Scientist: The target is a tetracyclin repressor-like C-terminal domain-containing protein from Halopseudomonas pachastrellae: MHVVSPSLVSPEQRFAAALKQAQAAGEIRPEVDCDRLARLLQAQVIGLRCFTERATDAAHFVELAEDMGALLATYLTP

The starting nanobody, numbered sequentially along its chain, is: QVQLVESGGGLVQAGGSLRLSCAASGSVFSFAIFGWYRQAPGKQRELVAAIVTDDVTAYADSVKGRFTLSRDNAKNTVYLQMNSLKPEDTAVYYCNVRFRDSYWGQGTQVTVSS

Here is the predicted structure of the unmutated complex.
């Protein structure tokens, strides 16, 4: 038995599970491919982490994260 | 709708430490941005620290190396560990969460005496 938690399973798998749950609850449109969206979200998080290493301005971090959230919002039920 | 409850503020001597907590009730989406802002009397509210997911963080220059923001997703709670506190850190600290909409806590007072 590993002493480490299941959270060492990929962040993409955790995102996919959360998205599928939200879709089943009607918060995400039924035609959305949640596995594909989870991969996009993982790519965005990786990108955000890389940019925080290059940028020192916390306000720009928040702006970028807000823009990423706005793109995700286009997948939600209106 | 998200409701935020801050706690952990108080009076502390310069050089001391405090840990602020912000517990979210209601739904919080995984990509929500949790942030701590502060406002001193007569000044504009300013960003202190922000976190996305469970470990992507950014800090204002004035607090880097002294403050650490963390998130416990199981509890929908973020923590701001404030070390080496200075009188200029005195302010009301507000928790904020953003995803489509922005939600604010009521604020918790932090007072650092010299």

Colleague: All structures here are models, and the binding effects drawn from them are estimates that no experiment has checked.

Scientist: What happens with F29→H in CDR1 and T53→V in CDR2?

Colleague: Predicted binding is about the same, so the starting design remains the baseline. F29 lies against the target's L19 and L72, whereas the more polar histidine only grazes L72 and L76. Valine at 53 sits more firmly on the target's F15, and the salt bridge to its R49 passes from the binder's D55 to D54. Gains and losses may cancel.

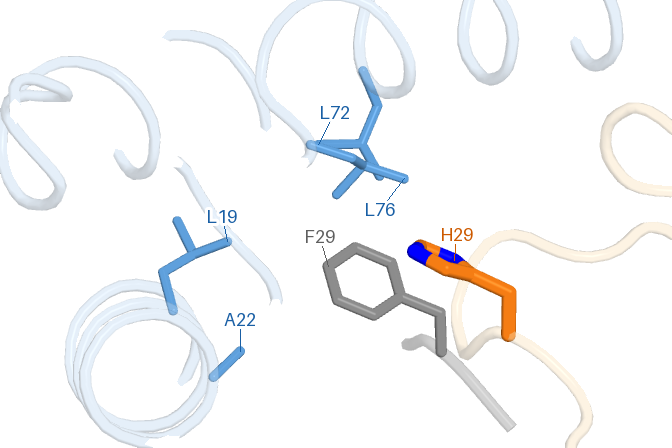
F29→H near the target's L19, A22, L72 and L76, with the old side chain gray, the new one orange and target residues blue. Each close-up shows one of several predicted models, with close polar atoms joined by dashes; the discussion ignores those that don't recur across predictions.

Scientist: And D55→F with V56→L, both in CDR2?

Colleague: The pair is predicted to be harmless but no help, and is left out. The nanobody shifts its pose. Position 55 trades a salt bridge with the target's R49 for contact with R14 and F15, while 56 keeps F61 but exchanges L48 and R49 for F15. New hydrophobic contact may offset the lost charge pair.

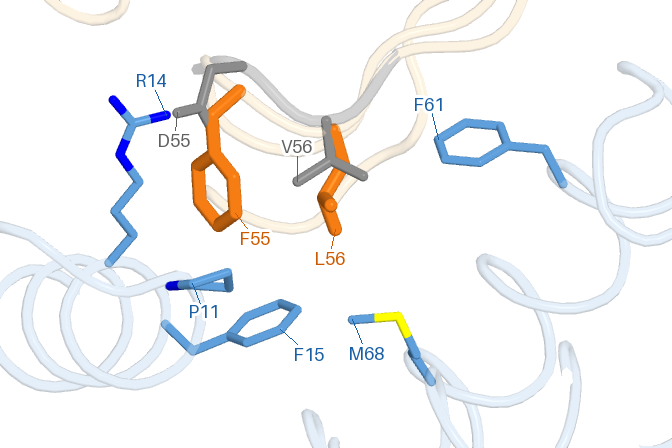
V56→L and D55→F near the target's R14, F15 and F61, with the old binder laid onto the new pose.

Scientist: What about Y59→H, further along CDR2?

Colleague: It leaves predicted binding essentially unchanged, and the baseline stands. Either ring just brushes the target's A58, so little seems to depend on it.

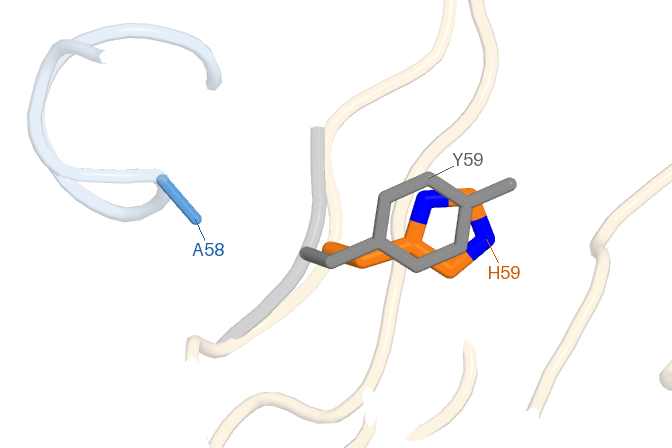
Y59→H beside the target's A58.

Scientist: How does S27→F in CDR1 fare?

Colleague: It is predicted to boost binding and becomes the baseline. Serine has no lasting contact, but phenylalanine reaches the target's A22 and E27, probably extending the buried surface. The binder's F31 also picks up the target's Q44 and A65, and F99 picks up A73.

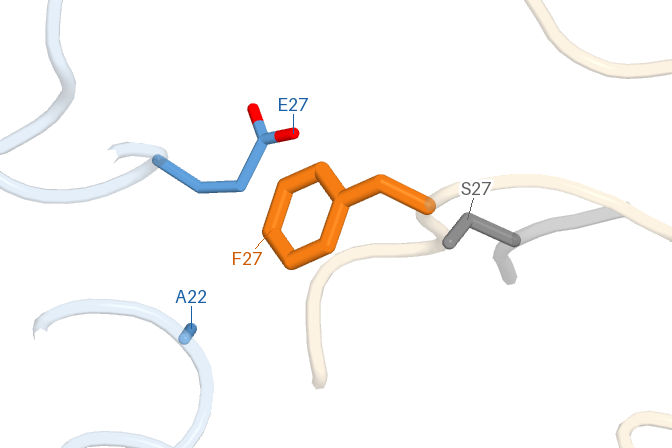
S27→F with the target's A22 and E27.

Scientist: What does T53→L do in CDR2?

Colleague: Predicted binding is weaker, so threonine stays. Both residues rest on the target's F15, but CDR1 rearranges: F29 leaves the target's L19 for A22 and I28, and F31 leaves Q44 and V45 for F15. Leucine's extra length may unsettle that loop, since the smaller valine does no evident harm in its earlier pairing.

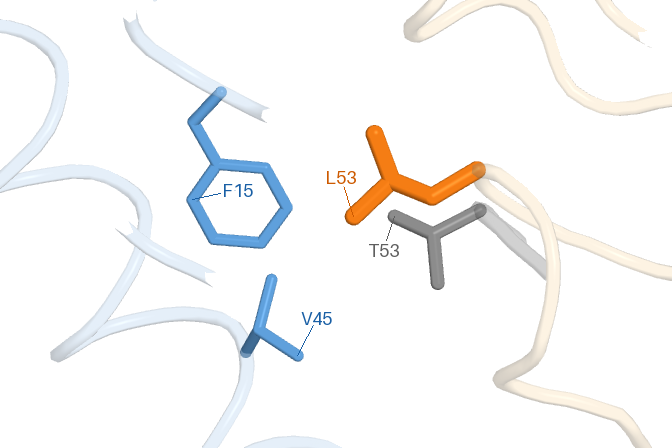
T53→L near the target's F15 and V45.

Scientist: Suppose T57→N in CDR2 comes with F99→D in CDR3.

Colleague: That candidate is predicted to diminish binding sharply and is discarded. Position 57 skims the target's T52 and F61 either way. F99 covers the target's G69, A73 and L76, and aspartate loses them all, while the binder's F31 and T53 shed contacts too. A charge facing that nonpolar patch is the likelier cause, though the swaps aren't separated.

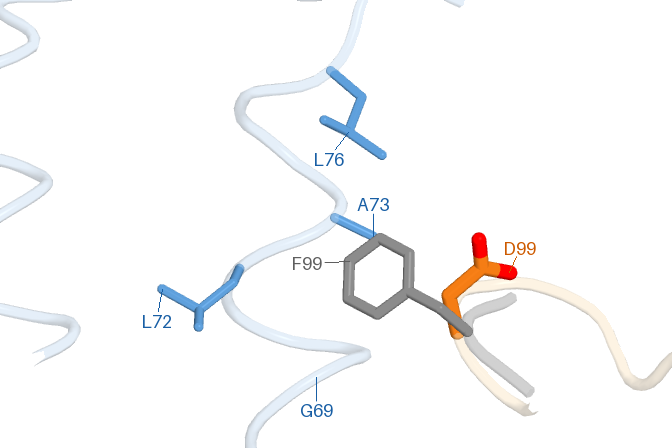
F99→D near the target's G69, L72, A73 and L76.

Scientist: And A58→S in the binder's CDR2?

Colleague: It is predicted to be neutral, so the baseline keeps alanine. Both small side chains fit against the target's own A58 and F61, and the hydroxyl makes no apparent difference.

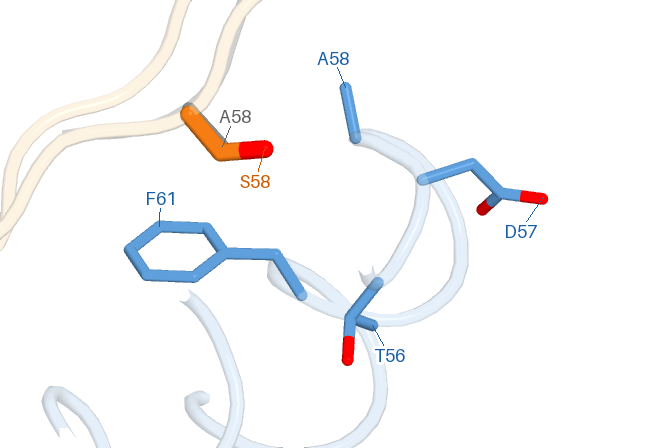
The binder's A58→S beside the target's T56, D57, A58 and F61.

Scientist: What comes of R100→S in CDR3?

Colleague: The swap is predicted to be harmful and isn't kept. Arginine stretches across the target's A73 and L76 and hydrogen-bonds to the backbone of T77. Serine retains only a faint touch on A73, presumably being too short for either job.

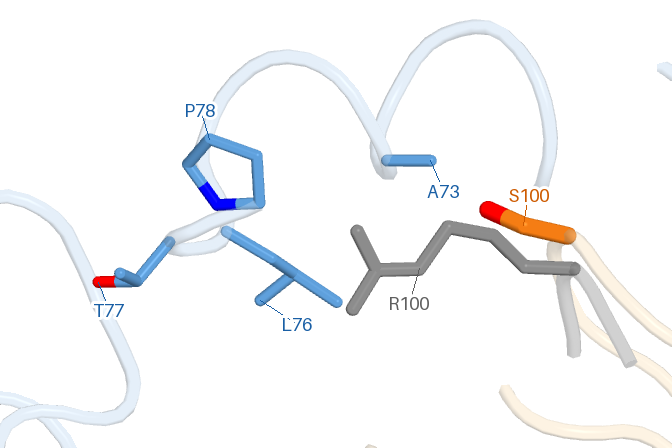
R100→S near the target's A73, L76, T77 and P78.

Scientist: How about F34→W in CDR1?

Colleague: Predicted binding hardly moves, and the baseline holds. Neither ring engages the target consistently. A salt bridge appears between the binder's D54 and the target's R14, without noticeable benefit.

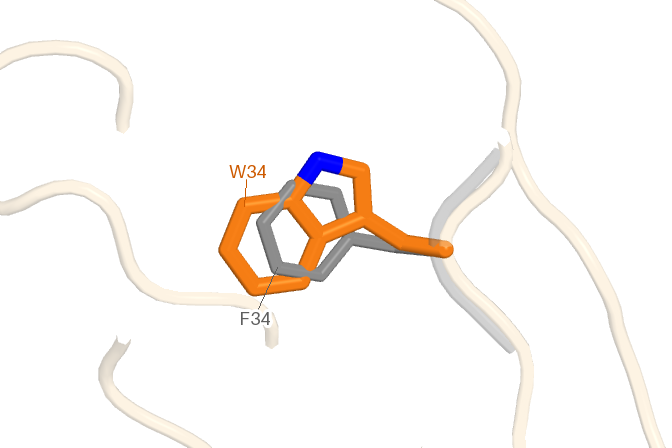
F34→W, with no target residue close enough to draw.

Scientist: And I51→F in CDR2?

Colleague: Predicted binding is much weaker, so isoleucine stays. Neither residue has a stable target contact, which suggests an indirect effect. This position usually faces the nanobody's core, where a ring could distort the loops. Despite some gains elsewhere, the binder's A50 loses the target's F61, and F31 loses V45 and A65.

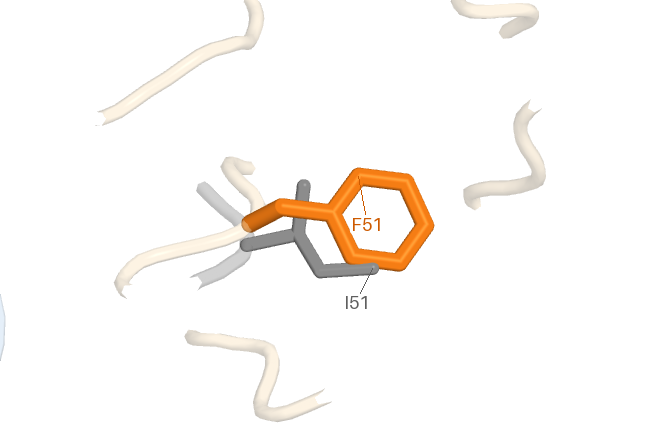
I51→F, with no target residue near enough to show.

Scientist: What does F29→I do in CDR1?

Colleague: It is predicted to diminish binding and is dropped. Phenylalanine spans the target's L19, L72 and L76, but isoleucine holds only L72, and the binder's F27 slips off E27. A flat ring may suit this spot better than a branched chain, which would fit histidine being tolerated alongside T53→V.

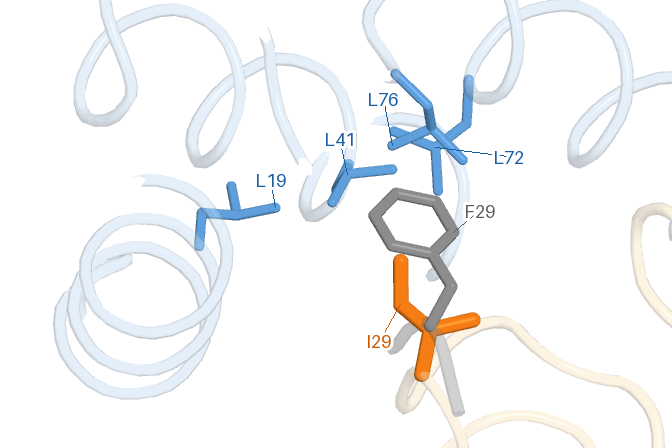
F29→I near the target's L19, L41, L72 and L76.

Scientist: What about A50→K, at the start of CDR2?

Colleague: That is predicted to be very harmful, so the baseline is unchanged. Alanine tucks against the target's F61. With lysine the complex has no reliable modeled arrangement, so new contacts can't be read. Burying a long, charged side chain beside that ring is plausibly costly.

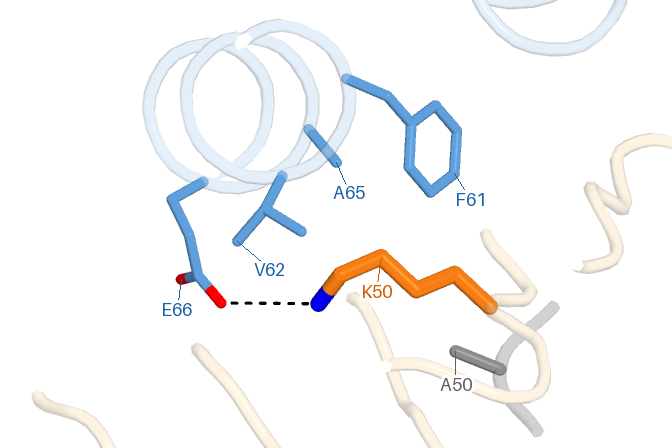
A50→K near the target's F61, V62, A65 and E66.

Scientist: How does V56→F in CDR2 compare?

Colleague: Predicted binding falls steeply, and valine stays. Phenylalanine keeps valine's contacts with the target's L48, R49 and F61 and adds V45, but the binder's F31 loses Q44, A65 and G69. The ring may pry CDR1 away, gaining contact locally at a larger cost elsewhere.

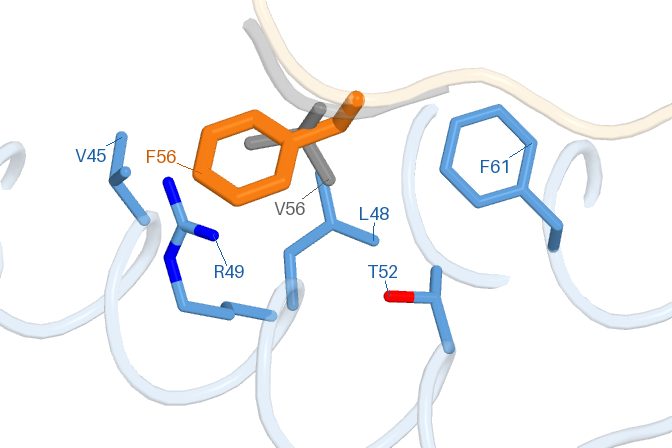
V56→F among the target's V45, L48, R49, T52 and F61.

Scientist: And F27→N in CDR1 together with V56→I in CDR2?

Colleague: Together they are predicted to diminish binding, so neither is kept. Asparagine hydrogen-bonds to the target's E27 but gives up the ring's packing there and on A22. Isoleucine adds the target's V45, as phenylalanine does, and the binder's F31 again loses Q44 and A65. Either swap could be responsible.

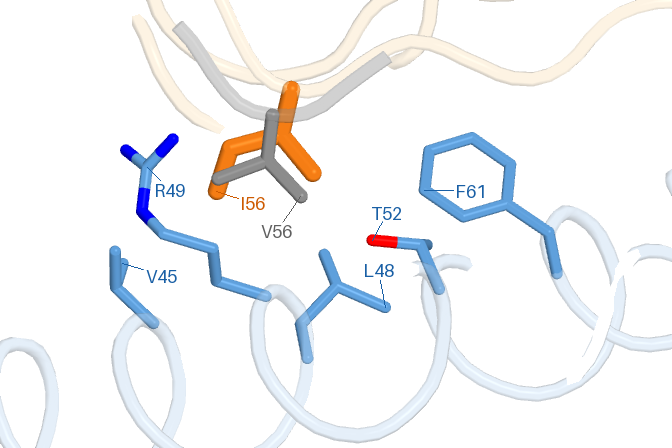
V56→I among the target's V45, L48, R49, T52 and F61.

Scientist: What does reversing a CDR2 charge with D54→K do?

Colleague: It is predicted to be harmless, with no gain to carry forward. Aspartate only grazes the target's R14 and lysine finds no regular partner, so this charge seems to matter little.

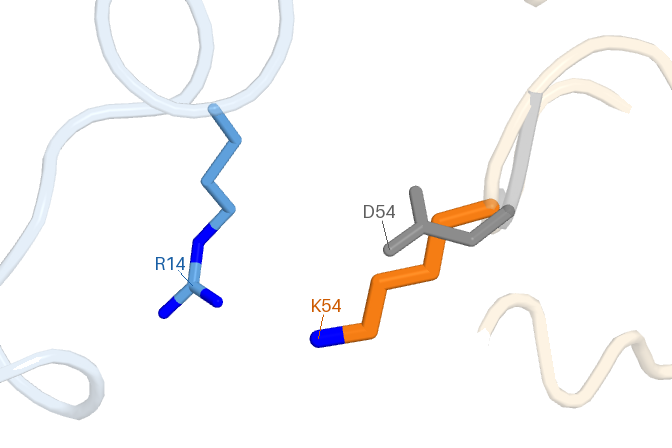
D54→K near the target's R14.

Scientist: What about F31→W in CDR1 with A58→S in CDR2?

Colleague: Predicted binding is stronger, and both swaps enter the baseline. Like phenylalanine, tryptophan nestles among the target's L41, Q44, V45, M68, G69 and L72, but it also reaches L48 and hydrogen-bonds to the backbone of A65. The indole offers both a broader surface and an NH donor. Serine keeps alanine's contacts and is neutral alone, so tryptophan probably earns the credit.

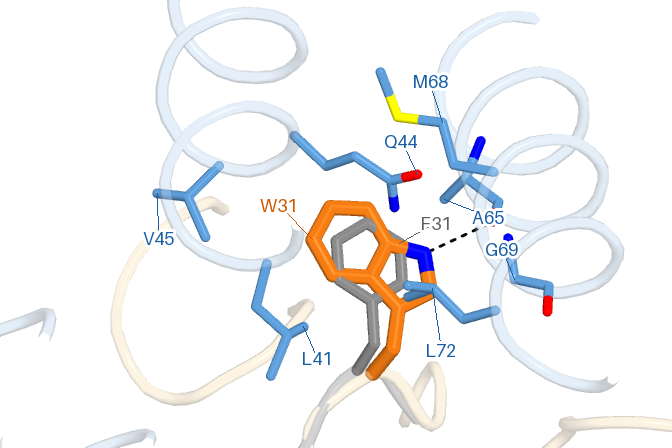
F31→W among the target's L41, Q44, V45, A65, M68, G69 and L72.

Scientist: And next door in CDR1, S30→I?

Colleague: It is predicted to be helpful, giving a new baseline. Serine scarcely meets the target's L41, whereas isoleucine presses against both L41 and F15. A nonpolar side chain likely shields these hydrophobic residues from water better than a small hydroxyl-bearing one.

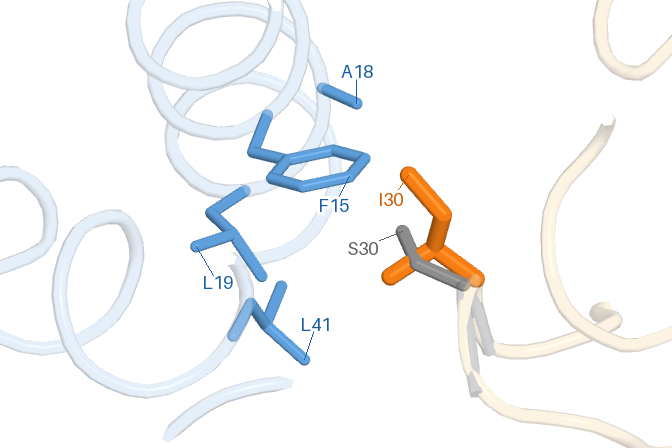
S30→I near the target's F15, A18, L19 and L41.

Scientist: How does A50→W in CDR2 fare with F99→I in CDR3?

Colleague: This candidate is predicted to diminish binding and is set aside. Tryptophan extends position 50 from the target's F61 to L48, T52, V62 and A65, but the binder's L47 and V52 lose their hold on the target's A58 and F61, respectively. Isoleucine at 99 leaves the target's G69 and A73 and only skims L76. Crowding, the missing ring or both could explain it.

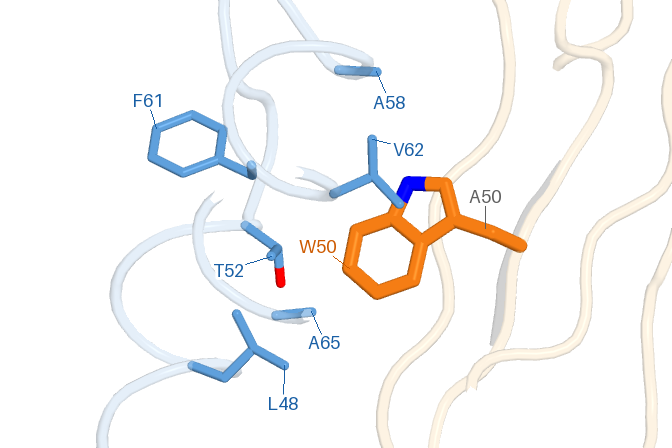
A50→W near the target's L48, T52, A58, F61, V62 and A65.

Scientist: What happens with W31→L in CDR1?

Colleague: Predicted binding is far weaker, so tryptophan stays. Leucine retains only the target's L41 and L72 and cannot make the hydrogen bond to A65. The binder's F29 and F99 lose contacts as well. Hydrophobicity alone seems insufficient, as this pocket apparently needs a large ring to fill it.

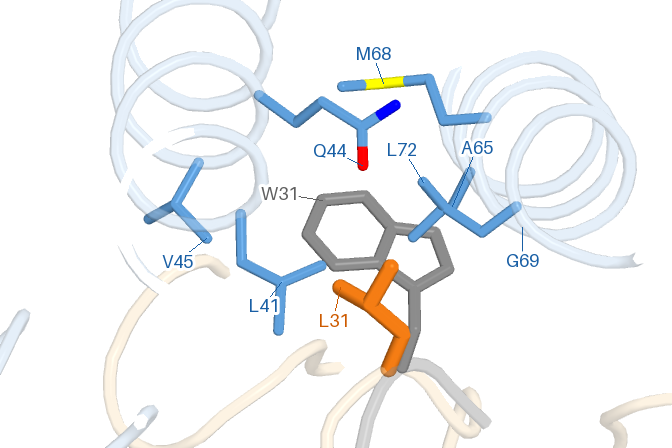
W31→L among the target's L41, Q44, V45, A65, M68, G69 and L72.

Scientist: Which design comes out best overall?

Colleague: The one carrying S27→F, S30→I, F31→W and A58→S. Its predicted binding is far stronger than the starting design's, and its interface is modeled with confidence. Its sequence is: QVQLVESGGGLVQAGGSLRLSCAASGFVFIWAIFGWYRQAPGKQRELVAAIVTDDVTSYADSVKGRFTLSRDNAKNTVYLQMNSLKPEDTAVYYCNVRFRDSYWGQGTQVTVSS

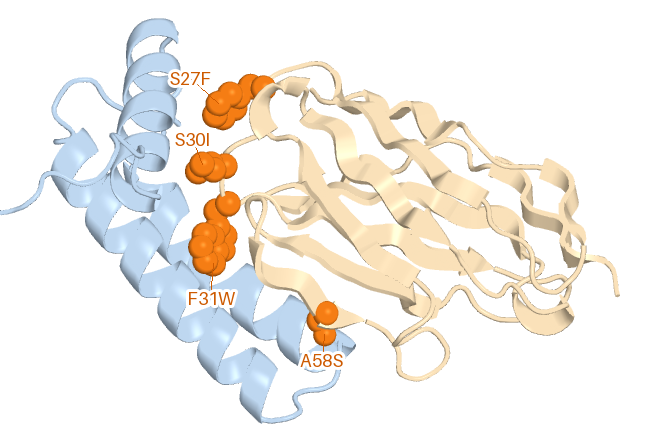
The whole final complex, with the target pale blue, the binder pale orange and side chains that differ from the start as orange spheres.

Scientist: So what does this target want from a binder?

Colleague: The predictions favor broad hydrophobic coverage of its helices, led by CDR1. That means tryptophan at binder position 31, filling the pocket and bonding to the backbone of the target's A65. Around it, they favor a ring at 27 over the target's A22 and E27, another at 29 over L19, L72 and L76, and isoleucine at 30 against F15 and L41. In CDR3, F99 and the long R100 cover the target's A73 and L76, while R98 forms a salt bridge with E66, though that residue is never varied.

CDR2 seems to do best with compact side chains: alanine at 50, valine at 56 and alanine or serine at 58, all around the target's F61, plus threonine at 53 on F15. Binder positions 34, 54 and 59 look tolerant. The predictions argue against lysine at 50, phenylalanine at 51 or 56, leucine at 53, shrinking 31 or 100, isoleucine at 29 and, less certainly, losing the ring at 99. Added bulk appears to pay where it covers open nonpolar surface without displacing the contacts already there.